# Mutating a nanobody against an Oscillibacter NTF2 fold protein

The target was an NTF2 fold immunity protein domain-containing protein from Oscillibacter.

Target sequence: MKDGELVEFVLAFAEEVNALQRRYAPLLASERVRGRSAAFLEAYRAEAGLIYARYLTKRERTYYAPISDPPTYAAMDEMTLSTVERVKNRAVVEILTSEGRLDYRFKLVCEGGAWRINSYQQRLHTEFYIRRWVYGDF

Starting nanobody, numbered sequentially along the chain: QVQLVESGGGLVQAGGSLRLSCAASGSISNAKALGWYRQAPGKQRELVAAIFDGDIIEYADSVKGRFTLSRDNAKNTVYLQMNSLKPEDTAVYYCNVFLHNLYWGQGTQVTVSS

Structure prediction before any mutation:
């Protein structure tokens, strides 16, 4: 898989998560008022699990990204630069954005000839303070 | 899910003051960053003031000495006290809060007439 294909793989994952959250987020308040939030969240988690199965490594995960508005990876609409650092069966795809948005750093592993996302980190993009990377949820 | 609602904007004469509030629907005590950005028509969004890592406060050079950022964790609210306002401060002001995700308010208009 070429470096550009790794970037596209990460962007595709992010868009599937964002699209899922855009479908669920507007309905959350009404489902909560109707006392149906447990079943609603279970349905969300099942769909998120299908996305994770296509994109993430198989390691056991105990939680999924919560429903969010704006979506978890919405800042990718303001991507200004992407980079790939690749060593053997590991790669880091970094997505830079604009002031006041989040930057992302996705860590990928190639296992059995297939690249998969293992973890990611995020930070607030700002020119005013040096920010440390922090792990995101999944 | 956290929602942010800004208030306190409006029309004011140059030299005047406004206090912006940003009310969060959940706790902000563990926020990694929180603060205010602004965007004037046709311009890029810029930082006004932010608290990083709980207690490091940064201000844009254009507002230092005039604006004061504060928060009240018990009320889950972020404040921006704006004094000595200038026409170039005219913009939509947005609050944001970085918790597990980055949340934005819808913005409040500040208009400073000469």
């Amino acid at each position: 898989m070429k470096d550009g294909e790794l970037v596209e793989f990460v962007l595709a994952f992010a868009e599937e998560v964002n699209a899922l959250q855009r479908r669920y987020a507007p309905l959350l308040a009404s489902e909560r008022v109707r006392g149906r939030s447990a079943a609603f969240l279970e349905a969300y988690r099942a769909e998120a699990g299908l996305i994770y199965a296509r994109y993430l490594t198989k390691r056991e995960r105990t939680y999924y990204a919560p429903i969010s508005d704006p979506p978890t990876y919405a800042a990718m609409d303001e991507m200004t630069l992407s980079t790939v650092e690749r060593v053997k069966n590991r790669a880091v795809v970094e997505i830079l954005t604009s002031e006041g948005r989040l930057d992302y750093r996705f860590k990928l592993v190639c296992e059995g000839g297939a690249w998969r996302i293992n973890s990611y980190q995020q930070r607030l993009h700002t020119e005013f303070y040096i920010r440390r990377w922090v792990y995101g949820d999944f | 899910q956290v929602q942010l609602v800004e208030s306190g904007g409006g029309l004011v004469q140059a030299g005047g003051s406004l206090r912006l509030s940003c009310a969060a629907s959940g706790s902000i005590s563990n926020a990694k960053a929180l603060g205010w950005y602004r965007q004037a028509p046709g311009k890029q969004r810029e930082l006004v003031a932010a608290i990083f890592d709980g207690d490091i406060i940064e201000y844009a050079d254009s507002v230092k000495g005039r604006f004061t950022l504060s928060r009240d964790n018990a009320k889950n609210t972020v404040y921006l006290q704006m004094n000595s306002l200038k026409p170039e401060d005219t913009a939509v002001y947005y609050c944001n809060v970085f918790l597990h995700n980055l949340y934005w308010g819808q913005g409040t208009q500040v208009t400073v007439s000469s």

Nothing here was measured: all structures were computed, and each effect came from comparing predicted interfaces.

## Round 1: Positions 52 and 101

The binder's phenylalanine 52 was changed to glutamine and asparagine 101 to histidine. Phe52, in CDR2, had rested against target Leu124, Thr126 and Tyr129, while Asn101, in CDR3, hydrogen-bonded to target Ser68.

The variant's predicted affinity decreased sharply, and it could not be placed reliably on the target. Losing an aromatic surface or disturbing the hydrogen bond could each have contributed.

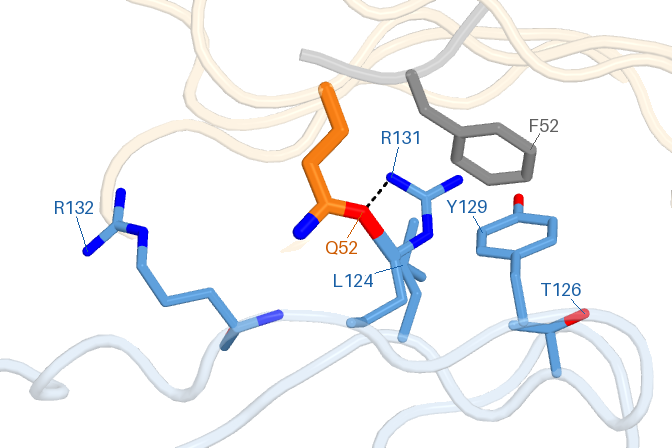
Phenylalanine 52 to glutamine near target Leu124, Thr126 and Tyr129, with the old side chain gray, the new one orange and target residues blue. Each close-up shows one of several predicted models, with close polar atoms joined by dashes; the description keeps to bonds found in a majority of the models.

## Round 2: Position 52

Phenylalanine 52 to leucine replaced the ring beside target Leu124, Thr126 and Tyr129 with a smaller, branched hydrocarbon.

This left the modelled hold looser than the baseline's, with no dependable binding arrangement. Hydrophobicity alone was apparently insufficient, and the ring's reach or flat shape probably mattered.

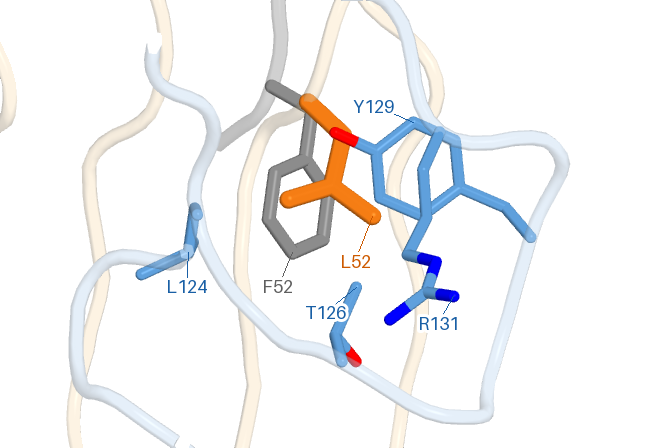
Phenylalanine 52 to leucine beside target Leu124, Thr126 and Tyr129.

## Round 3: Positions 52 and 53

Phenylalanine 52 to threonine was paired with aspartate 53 to asparagine. Both CDR2 residues had touched target Tyr129, and Asp53 also hydrogen-bonded to it.

Taken together, the mutations appeared to disfavor predicted binding, and the binder's placement became uncertain. Threonine offers little nonpolar surface and asparagine is a weaker hydrogen-bond acceptor than aspartate, so either might have been responsible.

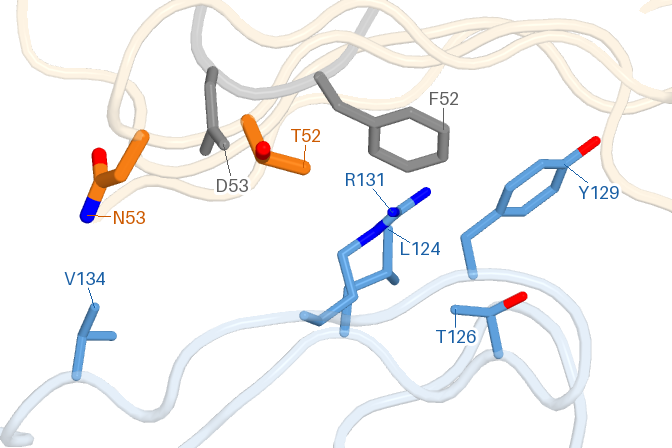
Phenylalanine 52 to threonine and aspartate 53 to asparagine near target Leu124, Tyr129 and Arg131.

## Round 4: Position 58

Glutamate 58 to alanine trimmed a CDR2 side chain that only grazed target Phe128.

Predicted affinity increased, and this variant became the baseline. Ala58 still only brushed Phe128, while the binder's Phe98 gained contact with target Leu124. Removing a negative charge beside an aromatic ring may have helped, but the local contacts did not explain the gain.

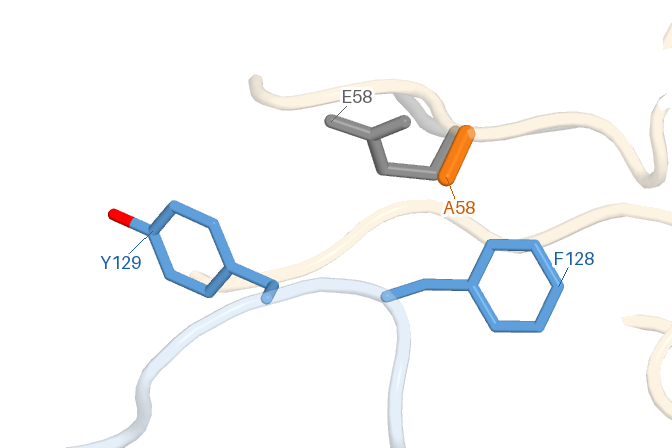
Glutamate 58 to alanine near target Phe128 and Tyr129.

## Round 5: Positions 32 and 101

Lysine 32 to tyrosine came with asparagine 101 to arginine. Lys32, in CDR1, had touched target Val134 and hydrogen-bonded through its backbone to target Arg131. Asn101 had bonded to target Ser68 and the backbone of Pro70.

The pair loosened the predicted hold relative to the baseline. Tyr32 kept lysine's contacts and added target Arg132. The new arginine retained Ser68 and reached target Pro66, but lost the Pro70 bond. Elsewhere, binder Gln1 left target Asp69 and Phe52 left Leu124. Arginine may have been too long for a site that suited a compact amide.

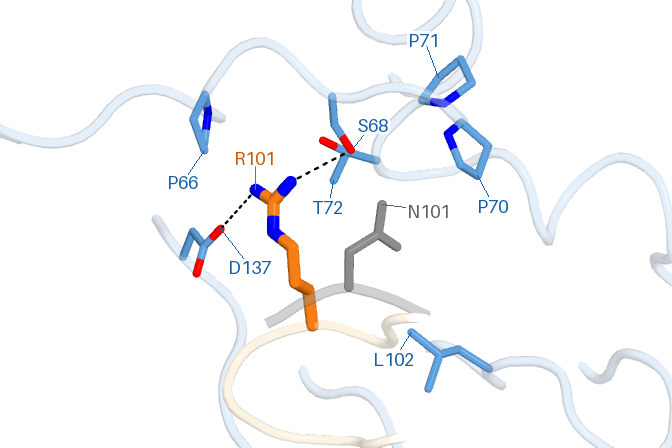
Asparagine 101 to arginine near target Pro66, Ser68 and Pro70.

## Round 6: Positions 98 and 101

Phenylalanine 98 to serine and asparagine 101 to aspartate altered CDR3. Phe98 had lain against target Leu102, Gln122, Arg123 and Leu124, and Asn101 had bonded to target Ser68 and Pro70.

As a pair, these appeared to disfavor modelled binding strongly, and no trustworthy complex emerged. Serine would leave the strand surface uncovered, and aspartate cannot normally donate a hydrogen bond to a backbone carbonyl. Either could account for the decline.

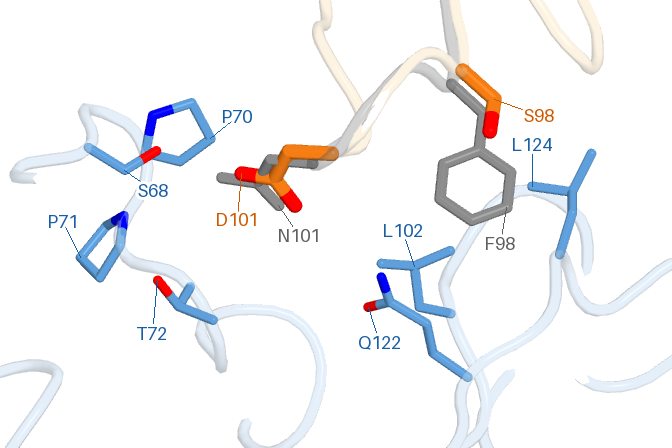
Phenylalanine 98 to serine and asparagine 101 to aspartate, overlaid on the baseline's pose, near target Ser68, Pro70, Leu102 and Leu124.

## Round 7: Positions 58 and 100

Alanine 58 to lysine was combined with histidine 100 to asparagine. Ala58 had skimmed target Phe128, and His100, in CDR3, had made a backbone hydrogen bond to target Gln122.

Computed affinity increased, and both mutations entered the baseline. Lys58 now lay against Phe128, while Asn100 preserved the backbone bond. Lysine's long hydrocarbon stem and positive tip can suit an aromatic neighbor, although its contribution was not separated from asparagine's.

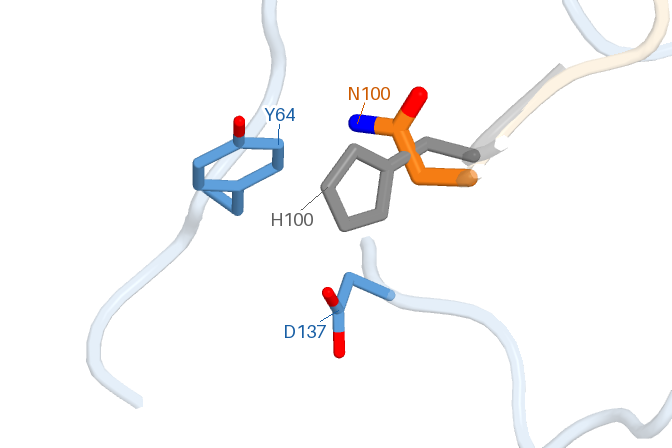
Histidine 100 to asparagine near target Tyr64 and Asp137.

## Round 8: Positions 50, 52 and 56

CDR2 received alanine 50 to leucine, phenylalanine 52 to isoleucine and isoleucine 56 to threonine. Ala50 had no consistent partner, Phe52 spanned target Leu124, Thr126, Tyr129 and Arg131, and Ile56 touched Tyr129.

The predicted hold stayed about as it was, so the baseline was kept. Leu50 reached Leu124, while Ile52 retained only Tyr129 and Arg131. Binder Thr56 and Asp53 lost Tyr129, and Phe98 lost Leu124. The larger residue at 50 may have compensated for the smaller one at 52.

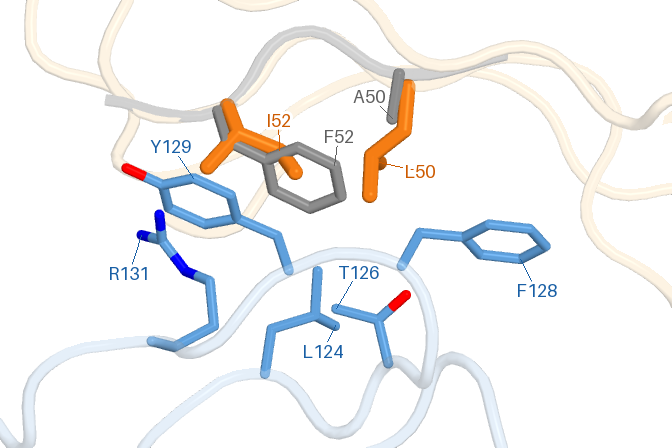
Phenylalanine 52 to isoleucine and alanine 50 to leucine near target Leu124, Tyr129 and Arg131.

## Round 9: Positions 52, 53 and 56

The mutations were phenylalanine 52 to proline, aspartate 53 to asparagine and isoleucine 56 to histidine. The original residues had all touched target Tyr129, and Asp53 also formed a salt bridge with target Arg131.

Collectively, they appeared to disfavor predicted binding. Pro52 kept only Tyr129, and neither Asn53 nor His56 engaged the target consistently, although binder Lys58 gained Tyr129. Losing both the ring and the charge pair probably weakened the grip on this loop.

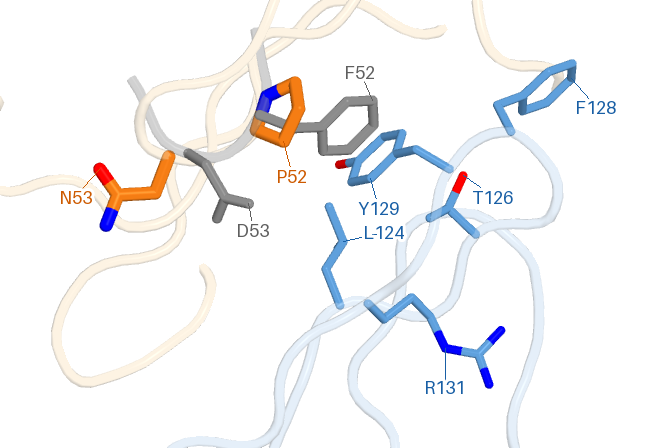
Phenylalanine 52 to proline and aspartate 53 to asparagine beside target Tyr129 and Arg131.

## Round 10: Positions 30 and 52

Asparagine 30 to glycine accompanied phenylalanine 52 to isoleucine. Asn30, in CDR1, had no lasting target contact, whereas Phe52 bridged target Leu124, Thr126, Tyr129 and Arg131.

Predicted affinity fell steeply. Gly30 remained unengaged and Ile52 touched only Tyr129. Binder Asp53 lost Tyr129, and Lys32 lost its backbone bond to Arg131. The ring may therefore have helped position its neighbors, though glycine's flexibility could also have mattered.

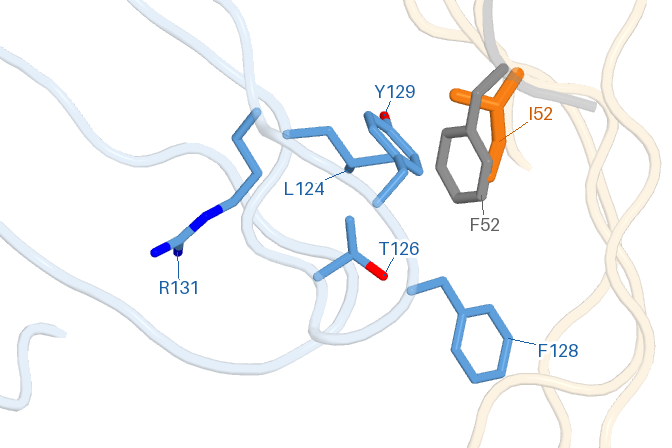
Phenylalanine 52 to isoleucine near target Leu124, Thr126, Tyr129 and Arg131.

## Round 11: Positions 52, 98 and 102

The binder received phenylalanine 52 to threonine, phenylalanine 98 to arginine and leucine 102 to methionine. All three had contacted target Leu124, and the two CDR3 residues, 98 and 102, also touched the target's own Leu102.

The modelled hold became far looser than the baseline's, with no reliable placement. Exchanging both rings for polar or charged groups probably dismantled this hydrophobic cluster, and methionine's effect could not be distinguished.

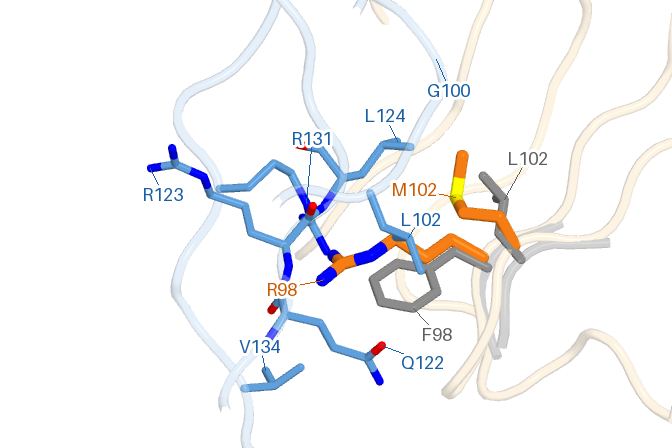
Leucine 102 to methionine and phenylalanine 98 to arginine, overlaid on the baseline's pose, near target Leu102, Arg123 and Leu124.

## Round 12: Positions 32, 56 and 57

Lysine 32 to tyrosine joined isoleucine 56 to threonine and isoleucine 57 to threonine. Lys32 had engaged target Arg131 and Val134, Ile56 touched target Tyr129, and neighboring Ile57 had no regular partner.

As a set, these appeared to favor predicted binding, and all three were carried forward. The contacts were unchanged, so they did not explain the improvement. Removing a positive charge near Arg131, or making the edge of CDR2 more polar, might have helped.

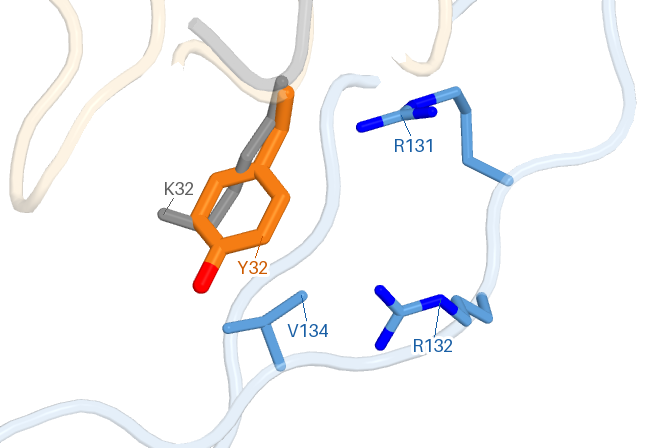
Lysine 32 to tyrosine near target Arg131, Arg132 and Val134.

## Round 13: Position 52

Phenylalanine 52 to isoleucine was made alone, where the ring still covered target Leu124, Thr126, Tyr129 and Arg131.

Computed affinity decreased. Ile52 reached only Tyr129. Binder Lys58 gained that tyrosine, but Asp53 lost its hydrogen bond to it, Thr56 drew away from it, and framework Trp104 left target Arg101. Isoleucine seemed too short to span the patch and support the surrounding contacts.

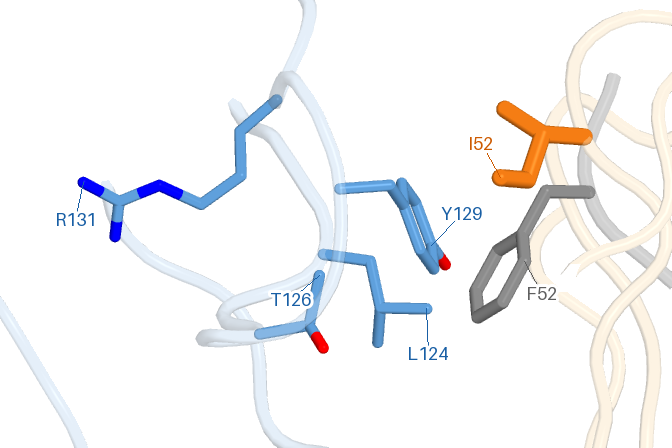
Phenylalanine 52 to isoleucine beside target Leu124, Thr126, Tyr129 and Arg131.

## Round 14: Positions 53, 98 and 101

Aspartate 53 to asparagine came with phenylalanine 98 to tryptophan and asparagine 101 to glutamine. Asp53 had bonded to target Tyr129 and Arg131, Phe98 covered the strands around target Leu124, and Asn101 bonded to target Ser68 and Pro70.

The combination left the predicted hold much looser than the baseline's. Trp98 kept phenylalanine's contacts and added target Val134, but Gln101 lost Pro70 and Asn53 disengaged. Binder Asp55 took over the bonds to Tyr129 and Arg131, while Lys58 replaced Thr56 against Tyr129. This rearrangement suggested that the target loop attracts an acidic partner, although no single mutation could be blamed.

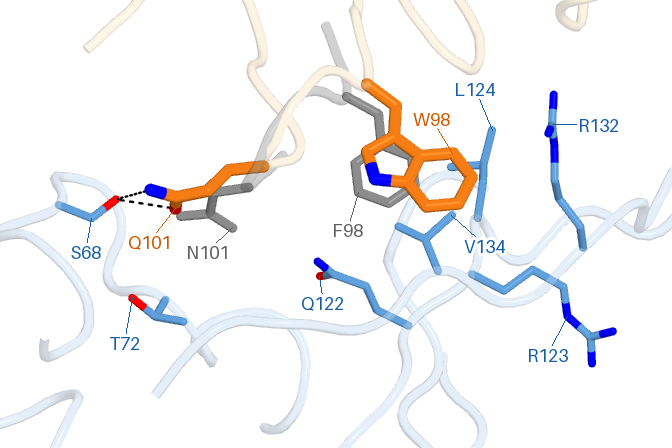
Phenylalanine 98 to tryptophan and asparagine 101 to glutamine near target Ser68, Gln122, Leu124 and Val134.

## Round 15: Positions 30 and 52

Asparagine 30 to glycine and phenylalanine 52 to isoleucine were repeated on the newer baseline. Asn30 still lacked a partner, and Phe52 still stretched from target Leu124 to Arg131.

Together they appeared to disfavor modelled binding. Gly30 made no steady contact, Ile52 kept only target Tyr129, and the contacts around that tyrosine shifted as in round 13. The resemblance pointed to isoleucine as the main cause.

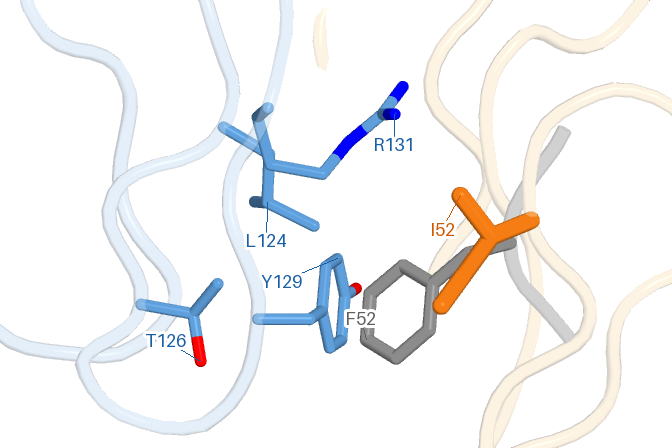
Phenylalanine 52 to isoleucine near target Leu124, Tyr129 and Arg131.

## Round 16: Positions 30 and 50

Asparagine 30 to glycine was paired with alanine 50 to leucine. Neither original residue had consistently touched the target.

Predicted affinity was roughly maintained, and the baseline stood. Gly30 stayed unengaged. Leu50 reached target Leu124, but binder Phe52 lost Leu124 and Thr126, and Tyr32 lost its bond to target Arg131. Leucine seemed to compete with the ring for the same surface.

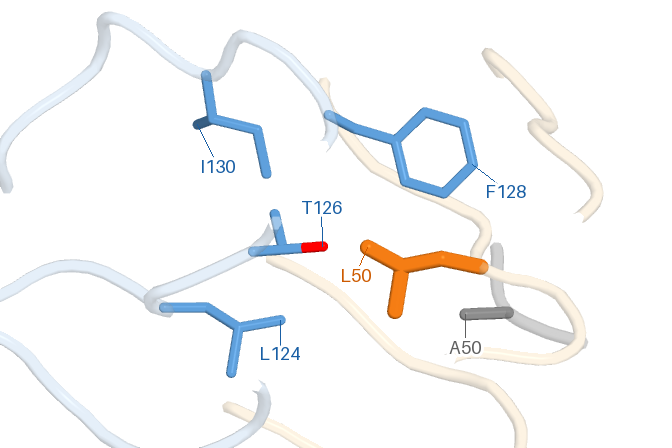
Alanine 50 to leucine near target Leu124, Thr126 and Phe128.

## Round 17: Positions 100 and 102

Asparagine 100 to arginine and leucine 102 to arginine changed CDR3. Asn100 had made a backbone bond to target Gln122, and the binder's Leu102 had nestled against target Arg101, Leu102 and Leu124.

The computed hold became far looser than the baseline's, and no convincing complex was found. Placing positive charge against leucines and beside a target arginine was a likely cause, though the two mutations were not tested separately.

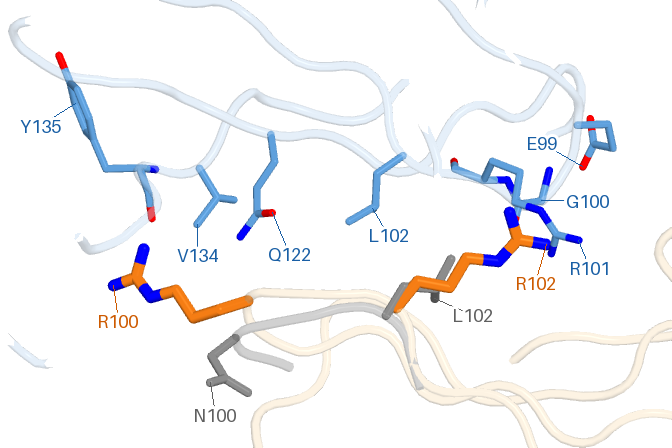
Leucine 102 to arginine and asparagine 100 to arginine, overlaid on the baseline's pose, near target Arg101, Leu102 and Gln122.

## What the predictions favored

The best design came from round 12: QVQLVESGGGLVQAGGSLRLSCAASGSISNAYALGWYRQAPGKQRELVAAIFDGDTTKYADSVKGRFTLSRDNAKNTVYLQMNSLKPEDTAVYYCNVFLNNLYWGQGTQVTVSS

It differed from the start by lysine 32 to tyrosine, isoleucine 56 to threonine, isoleucine 57 to threonine, glutamate 58 to lysine and histidine 100 to asparagine. Its predicted binding was far better than the start's, with moderate confidence in the interface.

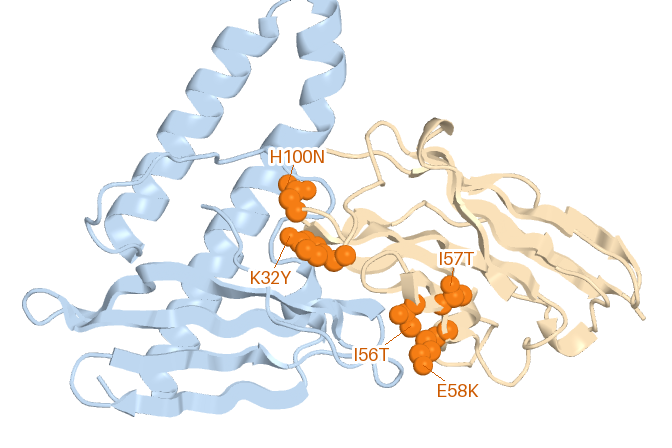
The final complex, with the target pale blue, the binder pale orange and side chains that differ from the start as orange spheres.

The predictions favored hydrophobic cover for target Leu102 and Leu124, supplied by binder Phe52, Phe98 and Leu102. Phenylalanine at 52 had the clearest support, since leucine and isoleucine each lowered predicted affinity alone. Evidence from combined mutations also favored an acid at 53 for target Tyr129 and Arg131, and a compact amide at 101 for target Ser68 and Pro70.

The framework contributed too, although it was never varied. Binder Arg45 formed a salt bridge with target Glu78, Tyr37 and Trp104 lay against the stretch from target Glu99 to Arg101, and Leu47 touched target Phe128.

The gains came around this core. Replacing the glutamate at 58 was the only one isolated, while Tyr32, Thr56, Thr57, Lys58 and Asn100 were favored in combination. The predictions argued against shrinking the ring at 52 without filling the space, neutralizing 53, lengthening or charging 101, and putting small polar or charged side chains into the hydrophobic cluster.